# Side-chain substitutions in a minibinder for an N-acetyltransferase domain-containing protein

The target was an N-acetyltransferase domain-containing protein.

Target sequence: MPVTLERVDQACWENDEQVRLDLTRIYEDAPKERVPAQAVLPFIEQHLKAKHFFACAHFNDRLLGAAAIQEGQDRAWWLSELCVRKTTRRRGVGSRLMALLGEQAKQEGRKLRIDISSLPLADQVLLSKLGYRPSTSAERPTPDQPLTSNFVELDPQGKG

Starting binder sequence: NKPRVVFEPGMTVEEVENLGDQILYYYDNGLLTFRDADQYFDEFEEFGKEYFPGYDEEYEDYFDDYYYDFSDYYDQ

Predicted structure:
């Protein structure tokens, strides 16, 4: 799928009905055990109200996938909740979204981080193939969260 | 009677992109089954090769076959 990267912040969410429909539909395709249907809107709204954003796979006027992005105090981006619409799964949407996000982080001088505390080994191997490396220091996404050293990091200014 | 999505030679890039929007619109409104939408997206991708340079060449499906919904990650 020929997608571009779109950031969806609170203003975008509030001012664009199609964005509201598409982002909601993206997370309605998440497993109900992870995101029950009644939790979809609260999840999106709480994330945006906290002044975070979603990095979305944008196709023309539609959103096909999203990841939740939190900016840490050191300006790193913490990624979570990657989800792709069922009808566009297995068409490169997720991989392209991750590639586009890596390029944007490179342009902005930001590191990308993913908490691996509950991540299956297969997922960790995939992230390693994409250049993510285990952290050797402790960090936190927001000041009110505990420090963690259990994350992988992509440094776009690093060796690879 | 399911709605038709028609792919024709000589379409503009905007017209081709609108076909993708049509498939999603029909699926979202219950006018196409998942299988029908999936088949139209197969056709869209094949047709789109001439409209989107590099479209079919470089993106490995790292997150499409194994991870991209993170469902296995959060609720095993």
């Amino acid at each position: 799928m020929p997608v571009t990267l779109e950031r969806v912040d609170q203003a975008c969410w509030e001012n664009d009905e199609q964005v509201r429909l598409d982002l909601t539909r993206i997370y309605e395709d998440a497993p109900k055990e992870r995101v029950p249907a009644q939790a979809v809107l609260p999840f999106i709204e709480q994330h945006l109200k906290a002044k975070h954003f979603f990095a979305c796979a944008h196709f023309n006027d539609r959103l096909l996938g999203a990841a939740a992005i939190q900016e840490g105090q050191d300006r790193a981006w913490w990624l979570s909740e990657l989800c792709v619409r069922k009808t566009t799964r297995r068409r490169g949407v997720g991989s392209r979204l991750m590639a586009l996000l890596g390029e944007q982080a490179k342009q902005e001088g930001r590191k990308l981080r993913i908490d691996i505390s509950s991540l299956p080994l297969a997922d960790q191997v995939l992230l390693s193939k994409l250049g993510y490396r285990p952290s050797t220091s402790a960090e936190r996404p927001t000041p009110d969260q505990p420090l963690t050293s259990n994350f992988v990091e992509l440094d776009p200014q690093g060796k690879g | 009677n399911k709605p038709r999505v028609v792919f024709e030679p000589g379409m503009t890039v905007e017209e081709v992109e609108n076909l993708g929007d049509q498939i999603l619109y029909y699926y979202d409104n219950g006018l196409l089954t998942f299988r029908d939408a999936d088949q139209y997206f197969d056709e869209f991708e094949e047709f789109g090769k001439e409209y989107f340079p590099g479209y079919d060449e470089e993106y490995e499906d790292y997150f499409d076959d194994y991870y991209y919904d993170f469902s296995d990650y959060y609720d095993q």

All structures and binding outcomes here were predicted by computer, not measured.

## Round 1: glutamate 17 to tyrosine

Glu17, in the binder's first helix, only grazed target Phe59 and Asn60. Tyrosine was assessed in its place, and the predicted verdict was a large gain.

Tyr17 packed against target Pro2, Phe59 and Asn60, while the binder shifted and its Asp64 lost contact with target Arg90. An aromatic ring probably suited this partly nonpolar patch better than a carboxylate did. The variant became the parent, the design on which further substitutions were made.

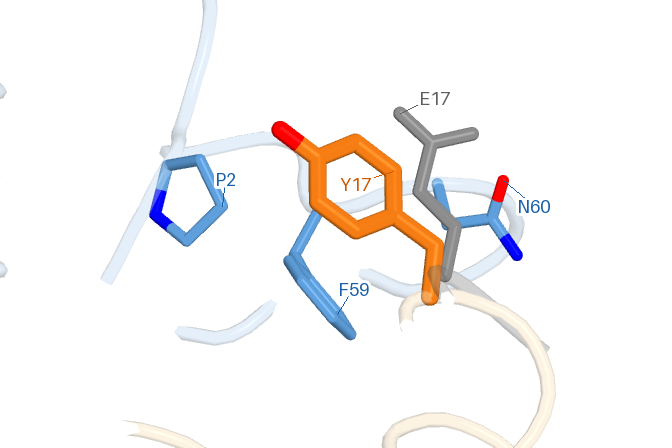
Glutamate 17 to tyrosine, with the old side chain gray, the new one orange, and target Pro2, Phe59 and Asn60 blue. Here and below, any dashes link polar atoms that lie close in one sampled model; some don't hold up in repeat predictions, and the text doesn't count them.

## Round 2: aspartate 42 to threonine and tyrosine 66 to leucine

Asp42, in the binder's second helix, formed a salt bridge with target Arg91, and the binder's loop residue Tyr66 brushed target Asp123. When threonine and leucine were put in, predicted affinity fell sharply.

The variant could not be placed reliably on the target. Loss of the salt bridge was a plausible cause, but neither substitution was tested alone. The parent was kept.

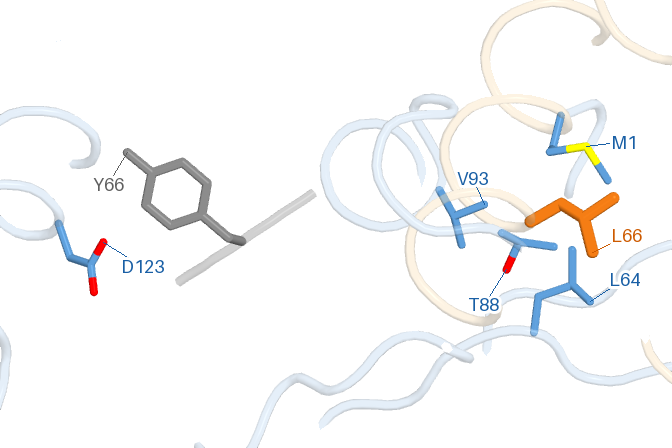
Tyrosine 66 to leucine, overlaid on the parent's pose, with target Met1, Leu64, Thr88, Val93 and Asp123.

## Round 3: glutamate 14 to glutamine

Glu14, in the binder's first helix, had no consistent target contact. Predicted affinity for the glutamine variant stayed about the same.

The binder shifted, and its Gln14 only just reached target Asn60, apparently too little to matter. The parent was retained.

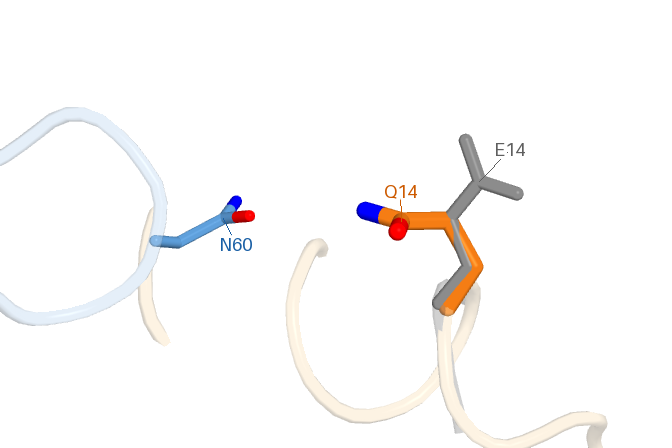
Glutamate 14 to glutamine, beside target Asn60.

## Round 4: aspartate 21 to glutamate and glutamate 58 to aspartate

Asp21, in the binder's first helix, rested against target Asn60 and hydrogen-bonded to it, close to the like charge of target Asp61. Binder loop residue Glu58 had no regular partner. The computed verdict on the two substitutions was neutral.

Glu21 kept the hydrogen bond and now lay against target Arg62, but remained near Asp61. The longer acid presumably left any repulsion unrelieved. Neither substitution was kept.

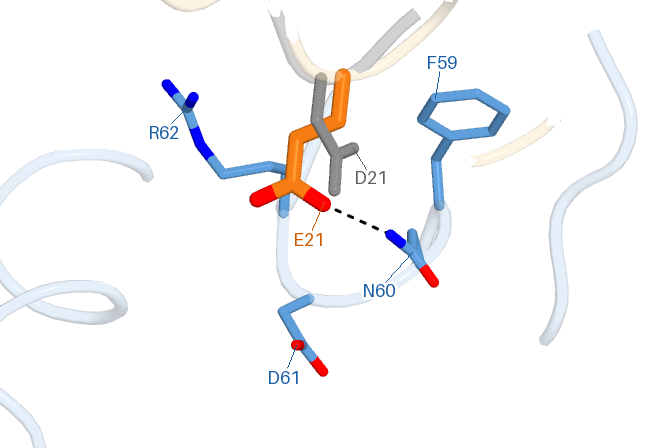
Aspartate 21 to glutamate, with target Phe59, Asn60, Asp61 and Arg62.

## Round 5: phenylalanine 41 to histidine

Phe41, in the binder's second helix, nestled among target Met1, Thr87, Thr88 and Arg91. When histidine took its place, modelled affinity dropped steeply.

No dependable bound arrangement emerged. The smaller, more polar ring was probably a poor match for the nonpolar parts of those side chains. Phe41 stayed.

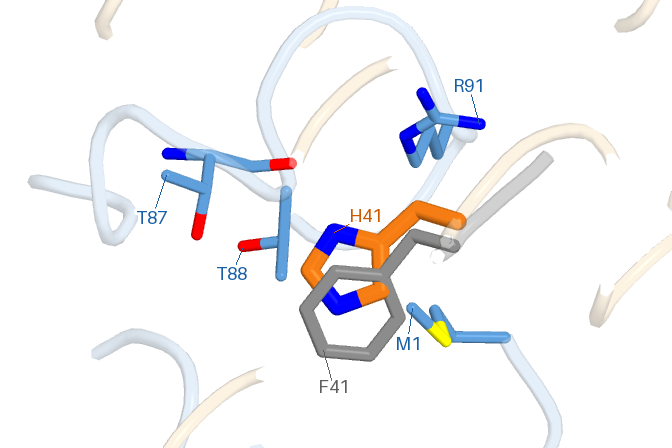
Phenylalanine 41 to histidine, among target Met1, Thr87, Thr88 and Arg91.

## Round 6: glutamate 45 to tryptophan and phenylalanine 70 to tryptophan

Glu45, in the binder's second helix, lay along target Arg91 and formed a salt bridge with it. Phe70, in its third helix, grazed target Glu81. Predicted affinity for the double tryptophan variant went down.

Trp45 packed against target Met1 and Arg91 without the salt bridge, and Trp70 found no lasting contact. As the binder shifted, its Phe41 left target Met1 and its Phe63 left target Leu126. Added bulk may have disturbed existing packing, though neither substitution could be singled out. Both were discarded.

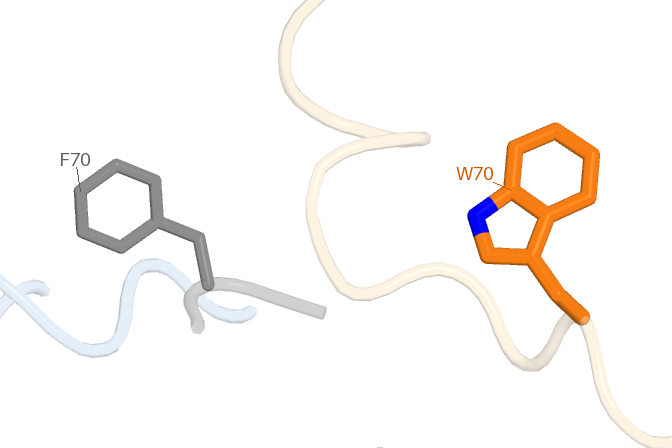
Phenylalanine 70 to tryptophan, with the parent overlaid on the new pose and no target residue near enough to draw.

## Round 7: tyrosine 62 to glutamate

Binder loop residue Tyr62 leaned on target Leu126. Glutamate was evaluated there, and the predicted verdict was neutral.

Glu62 scarcely reached Leu126. Binder Asp64 gained a hydrogen bond to the backbone of target Arg91, while binder Asn18 lost one to target Asn60. Either the ring contributed little or these changes offset one another. The parent stood.

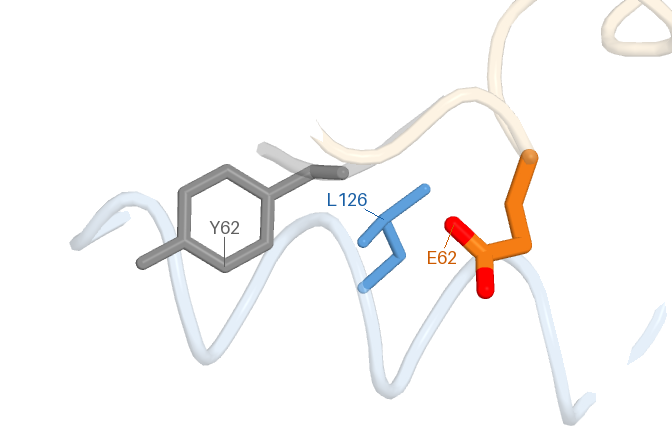
Tyrosine 62 to glutamate near target Leu126, with the parent overlaid on the new pose.

## Round 8: aspartate 65 to serine and phenylalanine 70 to glutamate

Binder loop residue Asp65 touched target Arg89 and hydrogen-bonded to the backbone of target Arg90, while binder Phe70 brushed target Glu81. With serine and glutamate in these positions, expected affinity held.

Neither new residue engaged the target steadily. Compensation may have come from binder Phe63, whose backbone gained a hydrogen bond to target Asp123, and binder Tyr66, which met target Pro120. The pair was not adopted.

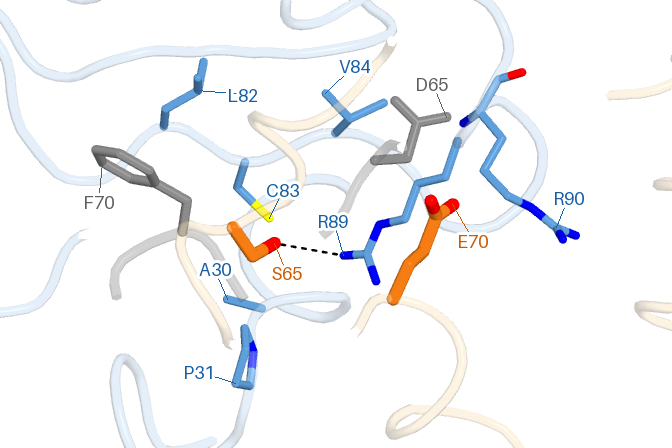
Aspartate 65 to serine and phenylalanine 70 to glutamate, with the parent overlaid on the new pose and target residues including Pro31, Leu82, Arg89 and Arg90.

## Round 9: phenylalanine 41 to methionine and serine 71 to glutamate

Binder Phe41 contacted target Met1, Thr87, Thr88 and Arg91, whereas Ser71, in the binder's third helix, had no stable partner. Predicted affinity for the doubly substituted variant declined.

Met41 retained Met1 and Arg91 but missed both threonines, and Glu71 approached the like charge of target Glu33. Either effect could have outweighed new packing of binder Tyr68 and Asp69 against target Leu82 and Arg89, respectively. The parent was kept.

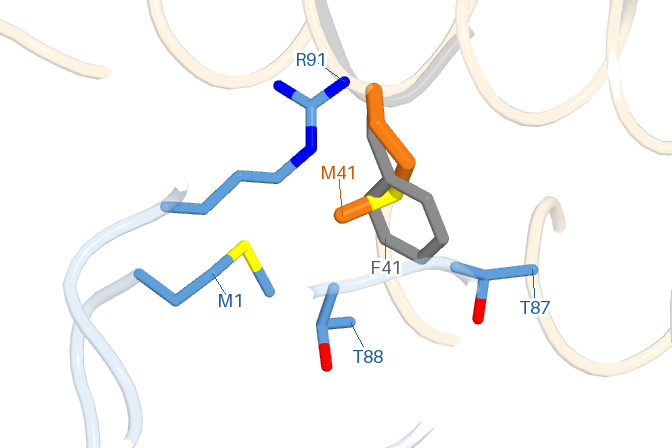
Phenylalanine 41 to methionine, with target Met1, Thr87, Thr88 and Arg91.

## Round 10: glutamate 14 to glutamine and aspartate 56 to phenylalanine

Neither binder Glu14 nor its loop residue Asp56 touched the target consistently. Assessed together, the substitutions gave a predicted gain.

Gln14 hydrogen-bonded to target Asn60, and Phe56 settled against target Pro2. Binder Asp64 regained target Arg90, while binder Phe41 and Tyr55 lost their packing against target Thr87 and Pro2, respectively. Since Gln14 alone had been neutral in this parent, the ring against proline probably made the difference, perhaps with help from the glutamine. This variant became the parent.

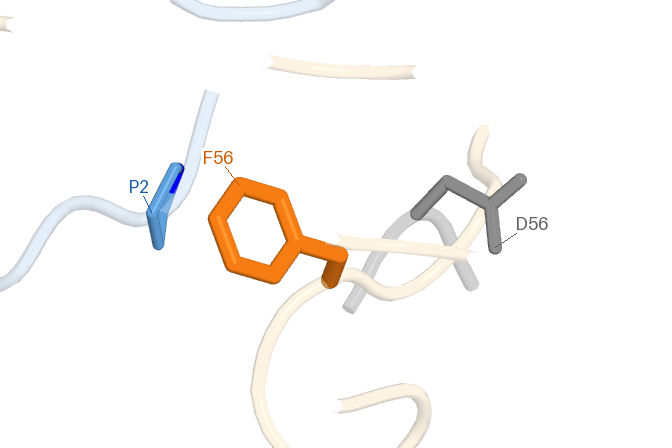
Aspartate 56 to phenylalanine beside target Pro2, with the previous parent overlaid on the new pose.

## Round 11: tyrosine 67 to asparagine and phenylalanine 70 to glutamate

In the new parent, loop residue Tyr67 packed against target Ser80, Ile114 and Leu119 and hydrogen-bonded to the backbone of target Leu79. Binder Phe70 contacted target Val35, Phe43 and Glu81, with a backbone hydrogen bond to the last. When asparagine and glutamate were introduced, predicted affinity rose.

Asn67 merely skimmed target Pro31, and Glu70 had no persistent contact. Binder Phe41 recovered target Thr87, while binder Tyr68 lost target Glu81. These contacts did not readily explain the gain, and neither substitution was isolated. Both were carried into the next parent.

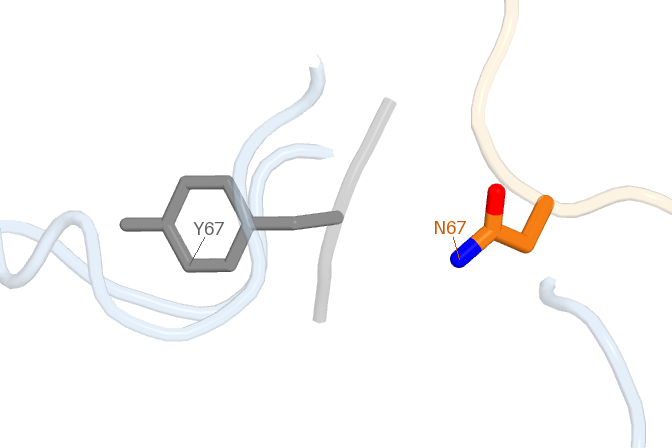
Tyrosine 67 to asparagine, with the previous parent overlaid on the new pose and no target residue near enough to draw.

## Round 12: leucine 24 to glutamine and phenylalanine 56 to glycine

Leu24, in the binder's first helix, rested on target Arg62, and binder Phe56 on target Pro2. The computed verdict on replacing both was a large loss.

Gln24 hydrogen-bonded to target Thr87, and Gly56 bonded backbone to backbone with target Arg91. The binder moved, separating its Phe44 from target Pro2 and its Glu45 from target Met1. The new hydrogen bonds apparently could not replace the nonpolar packing, although each substitution's share was unclear. The parent remained.

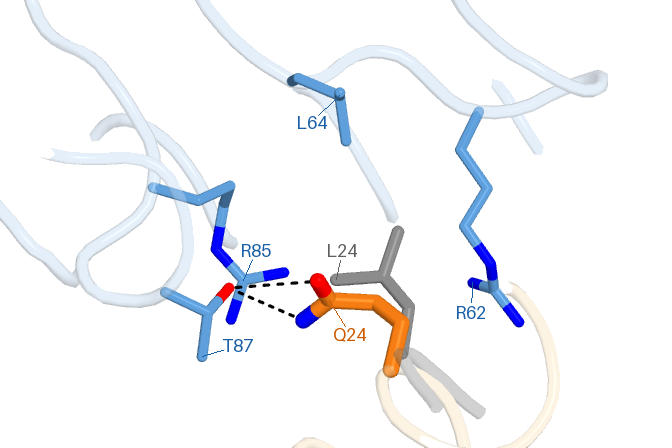
Leucine 24 to glutamine, with target Arg62, Leu64, Arg85 and Thr87.

## Round 13: glutamate 45 to glutamine and tyrosine 68 to glutamine

Binder Glu45 lay against target Met1 and Arg91 and hydrogen-bonded to the Met1 backbone. Binder loop residue Tyr68 grazed target Arg89. Predicted affinity for the double glutamine variant was essentially unchanged.

Gln45 lost the hydrogen bond but kept both packing partners, and Gln68 met target Arg90. Size may have mattered more than charge at position 45. Neither substitution was retained.

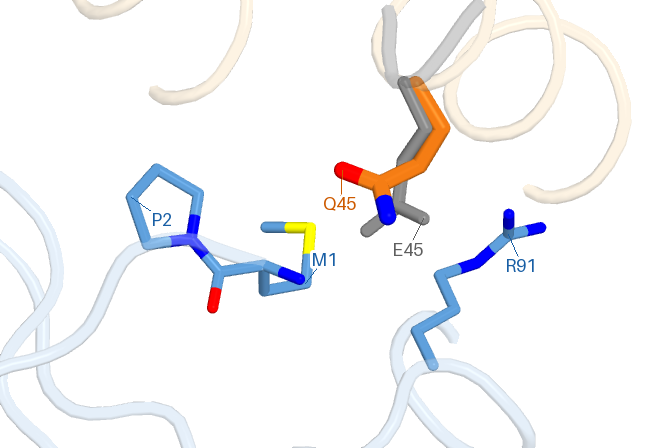
Glutamate 45 to glutamine, with target Met1, Pro2 and Arg91.

## Round 14: tyrosine 17 to glutamate and phenylalanine 41 to methionine

Binder Tyr17 covered target Pro2, Phe59 and Asn60, with a backbone hydrogen bond to Asn60. Binder Phe41 touched target Met1, Thr87, Thr88 and Arg91. When both rings were replaced, modelled affinity fell.

Glu17 kept only Phe59, and Met41 again missed the threonines. Binder Asn18 and Asp21 lost hydrogen bonds to target Asn60, although Asp21 moved clear of target Asp61 and gained a salt bridge with target Arg62. Reduced packing was the likely cause, consistent with rounds 1 and 9. The parent was kept.

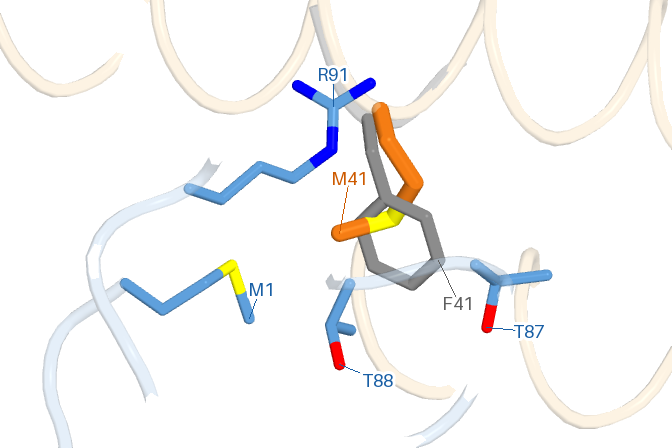
Phenylalanine 41 to methionine, among target Met1, Thr87, Thr88 and Arg91.

## Round 15: glutamate 60 to proline

Binder loop residue Glu60 hydrogen-bonded through its backbone to target Ser95. Predicted affinity for the proline variant stayed level.

Pro60 preserved that bond, suggesting that the side chain mattered little, though binder Tyr66 lost contact with target Leu82. Proline was not carried forward.

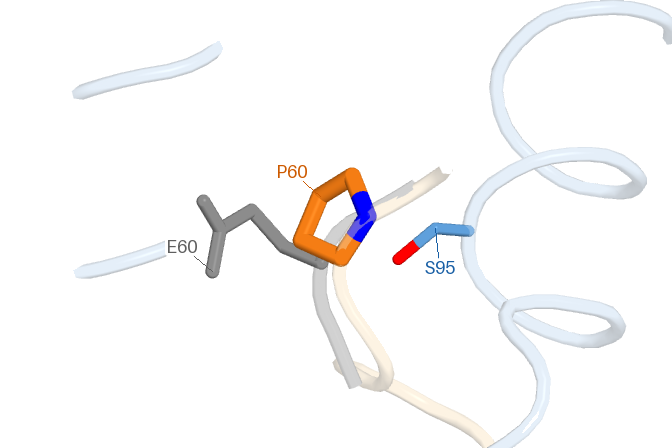
Glutamate 60 to proline, beside target Ser95.

## Round 16: aspartate 28 to threonine and phenylalanine 44 to leucine

Asp28, in the binder's first helix, formed salt bridges with target Arg25, Arg62 and Arg85, despite lying near target Asp22. Phe44, in its second helix, packed against target Met1, Pro2 and Phe59. The pair was assessed, and the predicted verdict was a large loss.

No reliable complex was obtained. Removing the charge among the arginines, shrinking the nonpolar side chain, or both could have been responsible. The parent stood.

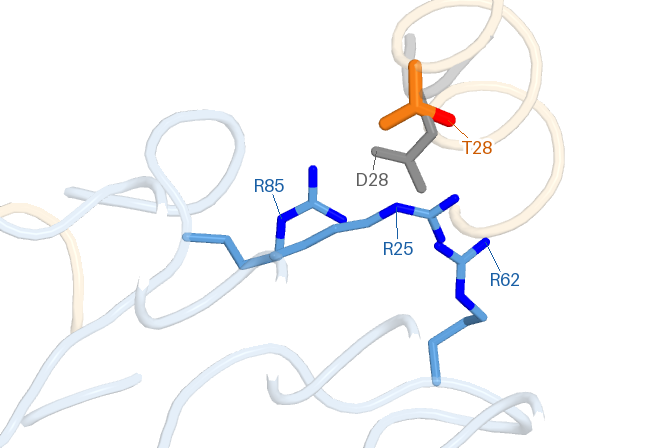
Aspartate 28 to threonine, overlaid on the parent's pose, with target Arg25, Arg62 and Arg85.

## The resulting design and the target's preferences

The best design came from round 11 and was predicted to bind far better than the start. It carried glutamate 14 to glutamine, glutamate 17 to tyrosine, aspartate 56 to phenylalanine, tyrosine 67 to asparagine and phenylalanine 70 to glutamate.

Final binder sequence: NKPRVVFEPGMTVQEVYNLGDQILYYYDNGLLTFRDADQYFDEFEEFGKEYFPGYFEEYEDYFDDYNYDESDYYDQ

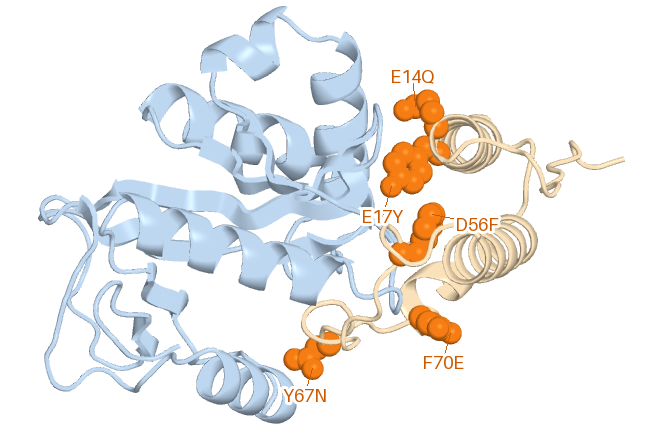
The final complex, with the target pale blue, the binder pale orange, and side chains differing from the start as orange spheres.

The predictions favored aromatic rings around the target's amino terminus. The clearest cases were binder Tyr17, against target Pro2, Phe59 and Asn60, and binder Phe41, against target Met1, Thr87, Thr88 and Arg91. Paired substitutions gave less direct support for nonpolar Leu24, Phe44 and Phe56 in the binder, and for its acids Asp28 and Asp42 facing target arginines. Binder Phe63 occupied a patch including target Leu82, Met98, Leu126 and Leu127, but was never varied.

Binder positions 21, 60 and 62 tolerated the replacements tried, and polar residues were favored jointly at 67 and 70. The predictions argued against histidine at 41 and, from paired substitutions only, against methionine there, tryptophans at 45 and 70, and removal of the acids at 28 and 42.